# Antibody Fv variants against a DUF3168 domain-containing protein

The target is a DUF3168 domain-containing protein from Pseudomonadota, possibly a single domain of it.

Target sequence: MTLAEIEAALEERLLAITPGIATAFENKTFTPVAGTEYQRINHLTNAPVDHAVTLDVTEDRGILQVSLFYPLDKGRVPAKSRAQLIRDQFKPPLTLTKGTGKVEILKTPSIGSGFPDGDRYMVPVSIYWRAFS

Starting Fv, numbered sequentially along each of its heavy and light chains: VH: QVQLVQSGAEVKKPGASVKVSCKASGYTLTTYLINWVRQAPRQGLEWMGMIAHSAGYTRYAQKFKDRVTMTRDTSTSTVYMELSSLRSEDTAVYYCARFESGPDLMGLYYWGQGTLVTVSS VL: DIVMTQTPLSLSVTPGQPASISCRSSESLLDLDGKNYLYWYLHKPGQPPQLLIYLASNRASGVPDRFSGSGSGTDFTLKISRVEAEDVGVYYCMQDLDETPTFGGGTKVEIK

Computed backbone of the complex, before any changes:
């Protein structure tokens, strides 16, 4: 799989979570609406790993970073409940496929501490993946 | 502008299968979900399932899970819905629709023109 | 599956007069985020369905302001302040709170 295909597979899994919420994609204009929650996607790619005993196999790793932005002063439960839902939908074992390519979720997604960020309460969710090529 | 263009009308016999295509153009995003909704004569709208265009992840309504298969061809930006073991009750207009998750718009906003499938002996 | 019930089944309206359509869900559509995952669609003859209202009360792009949605939990209403000839068709509520979206049975709107 190409990096773009990996990222698309991860994004589409996230978008398939019900109920859906407004989504800000990386490097795409998004104007938040006051009082409305949204999730922001960032793709963080690590340096590839070449396996010494594998025949022309490269391991790519990275993080789908989902930043949840919820209205301030509504407590932590709305945002952290969404974070838990994302964690449950990306919990291993999970393999996303395109053709013969595979993206594997490496471990249970992490849910970071919530904190205020501008007019929002923000909770980060990190989804750890790998793909072999 | 985003457009969804579906394949033409089909006439099938009971027991056959039908494969309806839905081609997306207007190429602003590569990650999107295509939903399939049908309407039989004198009946309401009925959700059949969805497919993720890039990854091919699918979810099917319980009613159709044993007879429906959704696939895609990412090189042509096309998804397909195949319904097998057709009955007269499957006579309907079949729509594809794209789910939007923008800041000012959520839901099935872009629709194909519809494909009439007629099942008759 | 969440059952969606619409009333009335049909509605005959004099042009320029208001119309009101009710939708009731078998389960609350209000999530912990304070949003109601309820949508309204119009299906005009010979055309694909058209999104009118998303998240119970927000008009979709290009939808005239004579359309408004309200309600919360299990009871929702679509109002048309002044019905026009172009508003003829079947109106559907839909939920997408869970993994299986479901539509109401539809309300046919006609001009007297």
């Amino acid at each position: 799989m190409t990096l773009a295909e990996i990222e698309a597979a991860l994004e589409e899994r996230l978008l398939a979570i019900t109920p859906g919420i407004a989504t800000a994609f990386e490097n795409k204009t998004f104007t938040p609406v006051a009082g409305t929650e949204y999730q922001r996607i960032n793709h963080l790619t690590n340096a590839p790993v070449d396996h010494a005993v594998t025949l022309d196999v490269t391991e790519d790793r990275g993080i789908l970073q989902v930043s949840l932005f919820y209205p301030l002063d509504k407590g932590r439960v709305p945002a952290k409940s969404r974070a838990q839902l994302i964690r449950d939908q990306f919990k291993p074992p999970l393999t996303l496929t395109k053709g013969t390519g595979k993206v594997e979720i490496l471990k249970t997604p992490s849910i970071g501490s919530g904190f205020p960020d501008g007019d929002r309460y923000m909770v980060p969710v990190s989804i750890y993946w790998r793909a072999f090529s | 502008q985003v457009q969804l263009v579906q394949s033409g009308a089909e006439v099938k016999k009971p027991g056959a299968s039908v494969k309806v295509s839905c081609k997306a153009s207007g190429y602003t995003l590569t990650t999107y979900l295509i939903n399939w909704v049908r309407q039989a004569p004198r009946q309401g709208l009925e959700w059949m399932g969805m497919i993720a265009h890039s990854a091919g992840y699918t979810r099917y309504a319980q009613k159709f899970k044993d007879r429906v298969t959704m696939t895609r061809d990412t090189s042509t930006s096309t998804v397909y819905m195949e319904l097998s073991s057709l009955r007269s009750e499957d006579t309907a207009v079949y729509y594809c629709a794209r789910f939007e998750s923008g800041p000012d718009l959520m839901g099935l906003y872009y629709w194909g023109q519809g494909t009439l499938v007629t099942v008759s002996s | 599956d969440i059952v969606m019930t619409q009333t009335p089944l049909s509605l005959s309206v004099t042009p320029g007069q208001p119309a009101s359509i009710s939708c009731r869900s078998s389960e609350s559509l209000l999530d912990l985020d304070g949003k109601n995952y309820l949508y309204w669609y119009l299906h005009k003859p010979g055309q694909p369905p058209q999104l009118l209202i998303y998240l119970a009360s927000n008009r979709a792009s290009g939808v005239p302001d004579r359309f408004s949605g309200s309600g919360s939990g299990t009871d929702f209403t679509l109002k048309i302040s002044r019905v026009e000839a172009e508003d003829v068709g079947v109106y559907y509520c839909m939920q997408d709170l869970d993994e299986t979206p479901t539509f109401g049975g539809g309300t046919k709107v006609e001009i007297k």

All structures and binding effects described here are computed predictions, not measurements.

## Trial 1: heavy Gly102 to Ile

Changing heavy Gly102 to Ile in CDR-H3 is expected to hurt. The glycine only grazes target Ala22 and Phe30, and the variant cannot be placed reliably on the target. The loop may need glycine's small size or backbone freedom. The starting design stays.

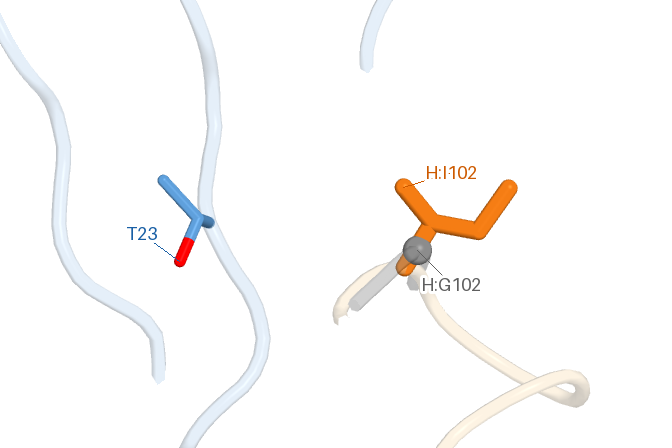
Heavy Gly102 to Ile near target Thr23, with the old residue in gray, the new side chain in orange and the target in blue. Dashes in these pictures mark polar contacts in a single prediction; some don't hold up in repeat predictions, and the text doesn't count them.

## Trial 2: light Tyr37 to Leu

Light Tyr37 to Leu, in CDR-L1, is expected to make little difference and is not kept. Both side chains rest against target Pro19, so that contact does not require an aromatic ring. Shifts elsewhere may cancel out: heavy Ser54 gains a hydrogen bond to target Glu12, for example, while light Leu97 loses its packing on the proline.

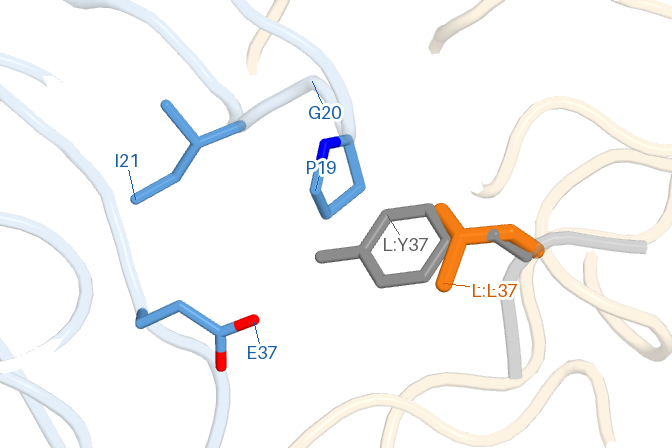
Light Tyr37 to Leu, with target Pro19, Gly20, Ile21 and Glu37.

## Trial 3: light Lys35 to Asp

No clear effect is expected from light Lys35 to Asp in CDR-L1. Lysine lies against target Glu37, whereas aspartate brings a negative charge close to that acid. The contacts do not explain why this apparent repulsion is tolerated. Lysine is retained.

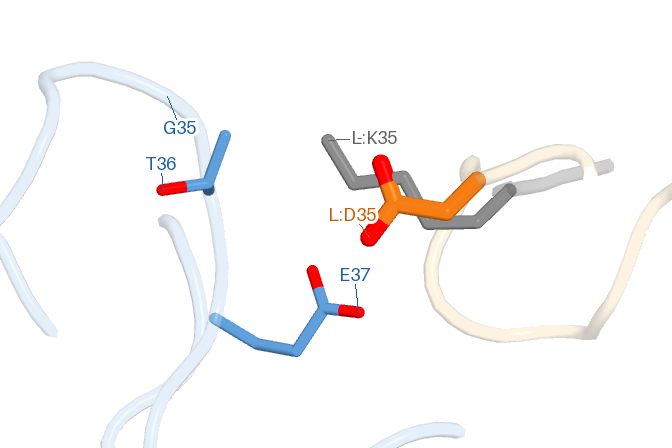
Light Lys35 to Asp beside target Gly35, Thr36 and Glu37.

## Trial 4: light Leu32 to Ile

Changing light Leu32 to Ile in CDR-L1 is expected to help, and the variant becomes the best design so far. Leucine meets target Ser81, while isoleucine also reaches target Val77, one helical turn away. Branching nearer the backbone probably fits this surface better. Elsewhere, light Lys35 gains a hydrogen bond to the backbone of target Gly35, and light Asp98 loses its backbone hydrogen bond to target Thr18.

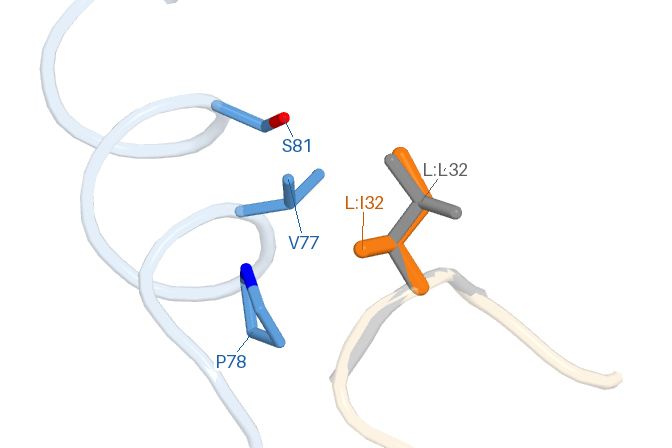
Light Leu32 to Ile, with target Val77, Pro78 and Ser81.

## Trial 5: light Ile32 to His

At the same position, light Ile32 to His is expected to hurt. Histidine keeps the contact with target Ser81 but gives up target Val77. A flat, polar ring is plausibly a poorer partner for valine than a branched hydrocarbon, and isoleucine stays.

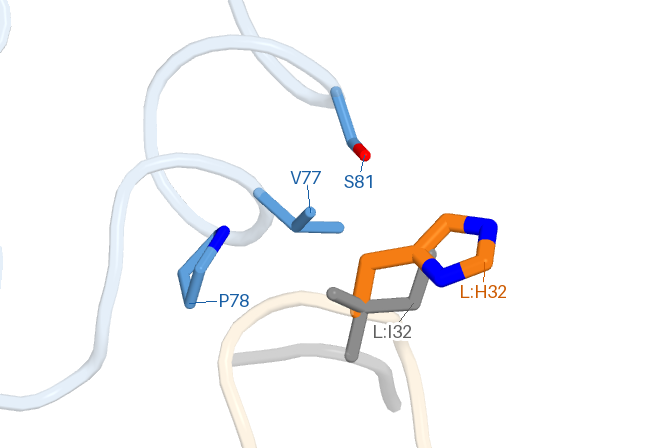
Light Ile32 to His, with target Val77, Pro78 and Ser81.

## Trial 6: light Tyr37 to Trp

Light Tyr37 to Trp is expected neither to help nor to hurt. The larger ring extends the contact from target Pro19 to Gly20. Among other shifts, however, light Ile32 loses target Val77 and heavy Leu33 loses target Ala16, which may offset the gain. Tyrosine remains.

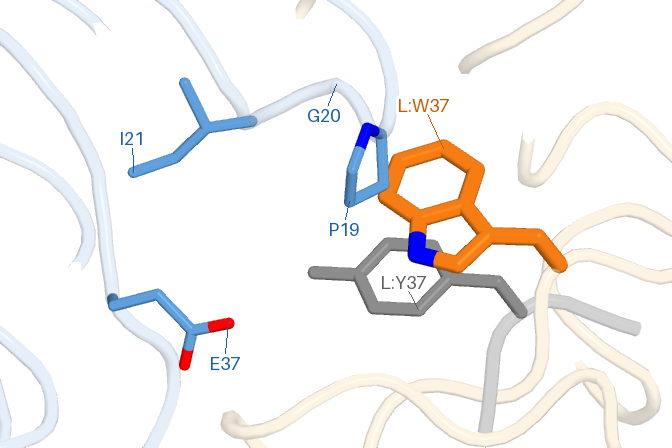
Light Tyr37 to Trp near target Pro19, Gly20, Ile21 and Glu37.

## Trial 7: heavy Ala55 to Ile

In CDR-H2, heavy Ala55 to Ile is expected to hurt and is dropped. Alanine sits against target Ala9, with its backbone hydrogen-bonded to target Glu12. Isoleucine preserves both interactions and adds packing against target Glu12, Arg13 and Leu96. Yet hydrogen bonds disappear between heavy Thr31 and target Glu11, and between heavy Thr74 and target Lys98. The bulk seems to buy local contact at the expense of the wider fit.

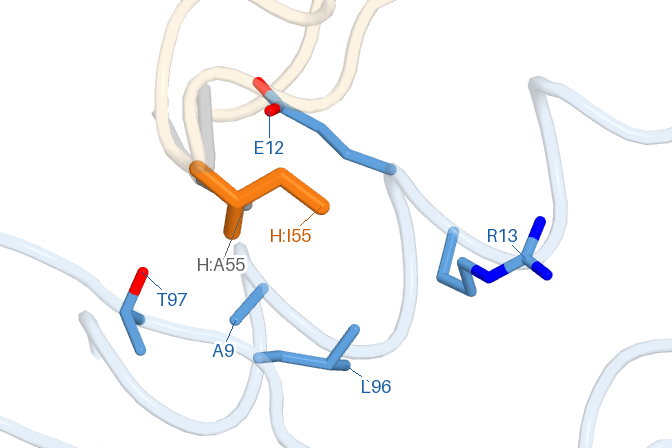
Heavy Ala55 to Ile among target Ala9, Glu12, Arg13, Leu96 and Thr97.

## Trial 8: light Asp98 to Thr

Light Asp98 to Thr, in CDR-L3, is expected to help and joins light Ile32 in the best design so far. Either residue only brushes target Thr18, so the contacts do not account for the gain. Removing a negative charge next to light Glu99 is one possible reason.

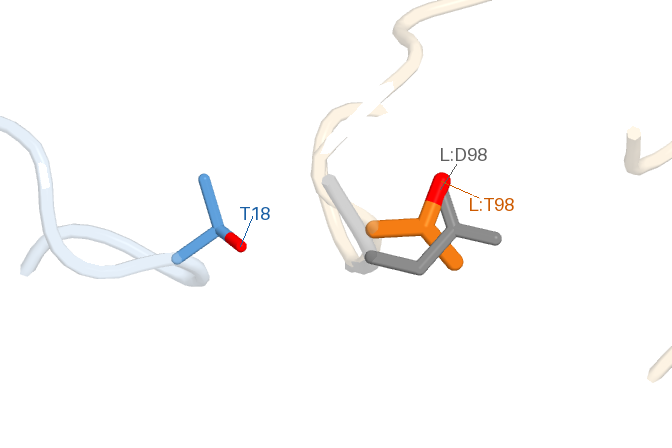
Light Asp98 to Thr beside target Thr18.

## Trial 9: light Leu97 to Thr

The neighboring change, light Leu97 to Thr, is expected to hurt. Leucine packs against target Pro19, while the shorter, more polar threonine makes only glancing contact with target Thr18 and Pro19. Losing nonpolar cover over the proline ring is the likely cost. Leucine is kept.

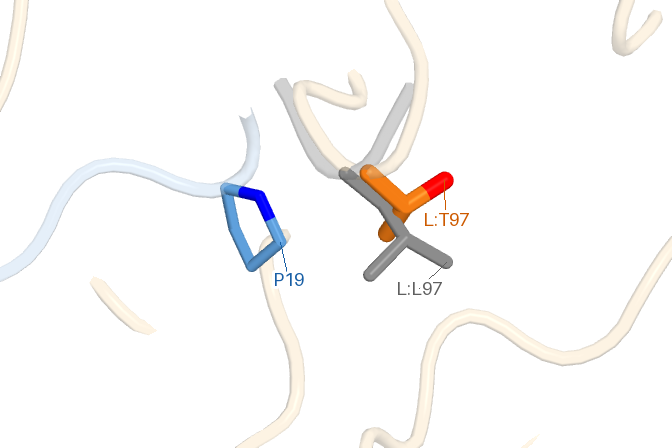
Light Leu97 to Thr beside target Pro19.

## Trial 10: heavy Met50 to Thr

Changing heavy Met50 to Thr in CDR-H2 is expected to hurt, so methionine stays. It just reaches target Ala16, whereas threonine has no lasting contact with the target. The long, flexible side chain may fill space at the interface or support the surrounding loops.

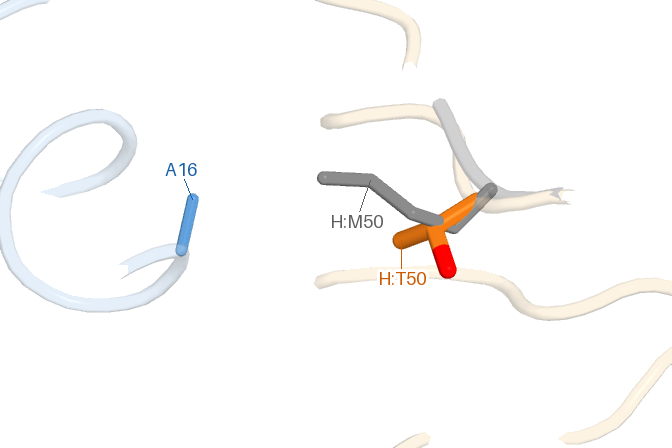
Heavy Met50 to Thr near target Ala16.

## Trial 11: light Tyr37 to Leu

With light Ile32 and Thr98 now present, light Tyr37 to Leu is expected to hurt and is not adopted. Leucine still meets target Pro19, but light Ile32 trades target Val77 for Arg82. Light Lys35 and Glu99 also lose their hydrogen bonds to target Gly35 and Thr18, respectively. A change that is neutral in trial 2 may be costly here because it disturbs contacts that arrive with light Ile32.

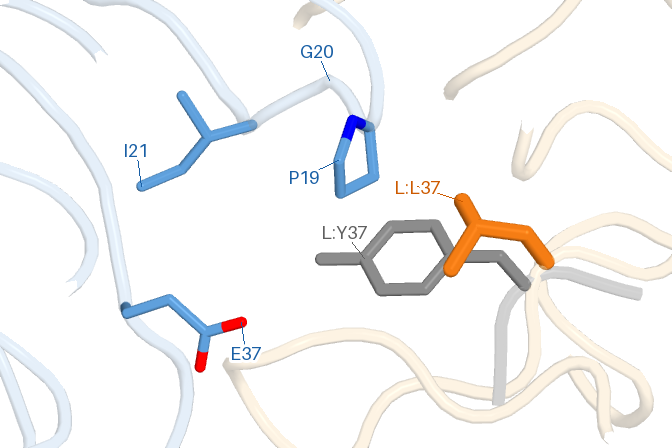
Light Tyr37 to Leu, with target Pro19, Gly20, Ile21 and Glu37.

## Trial 12: heavy Leu29 to Ser

In CDR-H1, heavy Leu29 to Ser is expected to help and is carried forward. Although leucine lies against target Phe25 and Lys28 in the starting design, it has no persistent target contact by this stage, and neither does serine. The contacts leave the gain unexplained, though a small polar residue might suit the loop better.

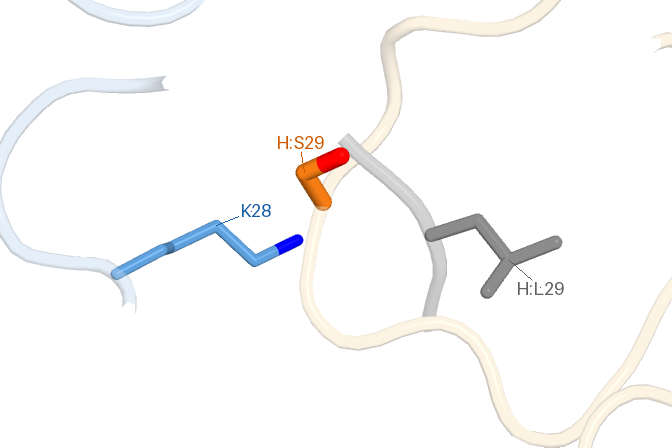
Heavy Leu29 to Ser, with target Lys28.

## Trial 13: heavy His53 to Arg

Heavy His53 to Arg, in CDR-H2, is expected to leave binding about the same. Histidine has only marginal contact with target Glu12, while arginine hydrogen-bonds to it through the backbone. The new positive side chain forms no salt bridge, which may be why it brings no clear benefit. Histidine stays.

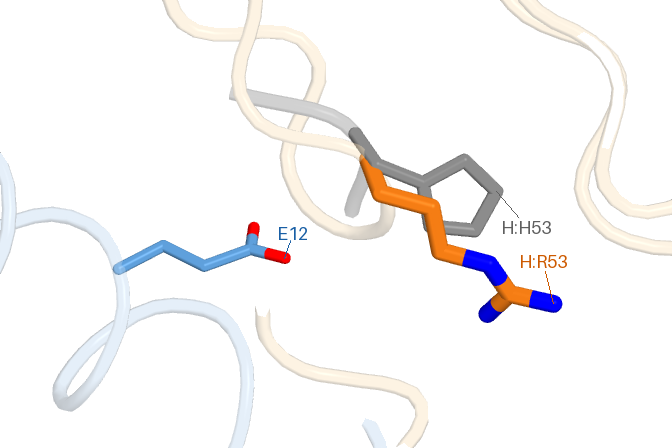
Heavy His53 to Arg beside target Glu12.

## Trial 14: heavy Ser101 to Tyr

Changing heavy Ser101 to Tyr in CDR-H3 is expected to help, making this the best design so far. Serine's backbone hydrogen-bonds to the backbone of target Thr23. Tyrosine keeps that bond, lays its ring against target Leu15 and Gly20, and hydrogen-bonds to the backbone of that leucine. It probably gains by combining a broad packing surface with a hydroxyl that reaches farther than serine's.

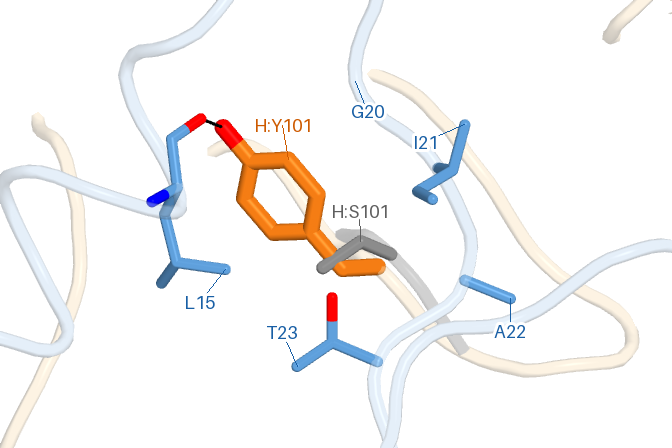
Heavy Ser101 to Tyr among target Leu15, Gly20, Ile21, Ala22 and Thr23.

## Trial 15: heavy Ala52 to Lys

Heavy Ala52 to Lys, in CDR-H2, is expected to hurt badly and is discarded. Alanine sits directly against target Glu12, and the lysine variant yields no dependable bound arrangement. Although the charges are complementary, there is probably no room for a long side chain where the loop's backbone surrounds the glutamate.

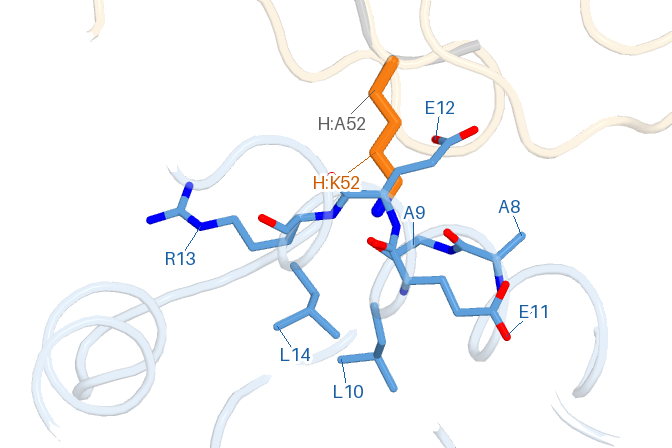
Heavy Ala52 to Lys, laid onto the earlier design's pose, with target Ala8 through Leu14.

## Light Leu32 to Ile, light Asp98 to Thr, heavy Leu29 to Ser and heavy Ser101 to Tyr

The best design overall carries these four changes. Together they are expected to help greatly relative to the start, and the interface is predicted with confidence.

Final sequence: VH: QVQLVQSGAEVKKPGASVKVSCKASGYTSTTYLINWVRQAPRQGLEWMGMIAHSAGYTRYAQKFKDRVTMTRDTSTSTVYMELSSLRSEDTAVYYCARFEYGPDLMGLYYWGQGTLVTVSS VL: DIVMTQTPLSLSVTPGQPASISCRSSESLLDIDGKNYLYWYLHKPGQPPQLLIYLASNRASGVPDRFSGSGSGTDFTLKISRVEAEDVGVYYCMQDLTETPTFGGGTKVEIK

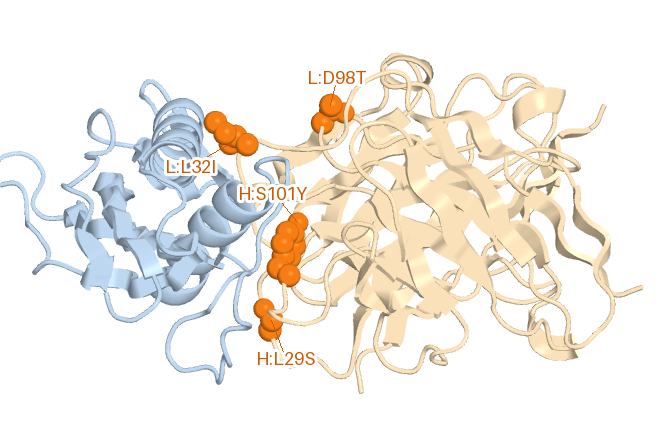
The whole final complex, with the target pale blue, the binder pale orange and the side chains that differ from the start as orange spheres.

## What this target wants from a binder

The predictions favor a close fit around target Glu12, which takes backbone hydrogen bonds from heavy Tyr32, His53, Ser54 and Ala55. Alanine is preferred to the bulkier residues tried at heavy 52 and 55. Along the same helix, heavy Thr31 hydrogen-bonds to target Glu11, while heavy Leu33, Met50 and Tyr57 give target Ala16 nonpolar cover.

Across the adjoining target loops, the models favor tyrosine at heavy 101 for both packing and hydrogen bonding, followed by glycine at heavy 102, with heavy Pro103 and Met106 adding packing. Target Pro19 is suited by leucine at light 97 and an aromatic ring at light 37, and target Val77 and Ser81 by isoleucine at light 32. Small, uncharged polar residues are preferred at heavy 29 and light 98, for reasons the contacts do not reveal.

The predictions argue against crowding heavy 52, 55 or 102, and against shortening heavy Met50 or light Leu97 to threonine. Neither positive charge tried near target Glu12 is expected to help, and extra local contact is worth weighing against what it disturbs elsewhere.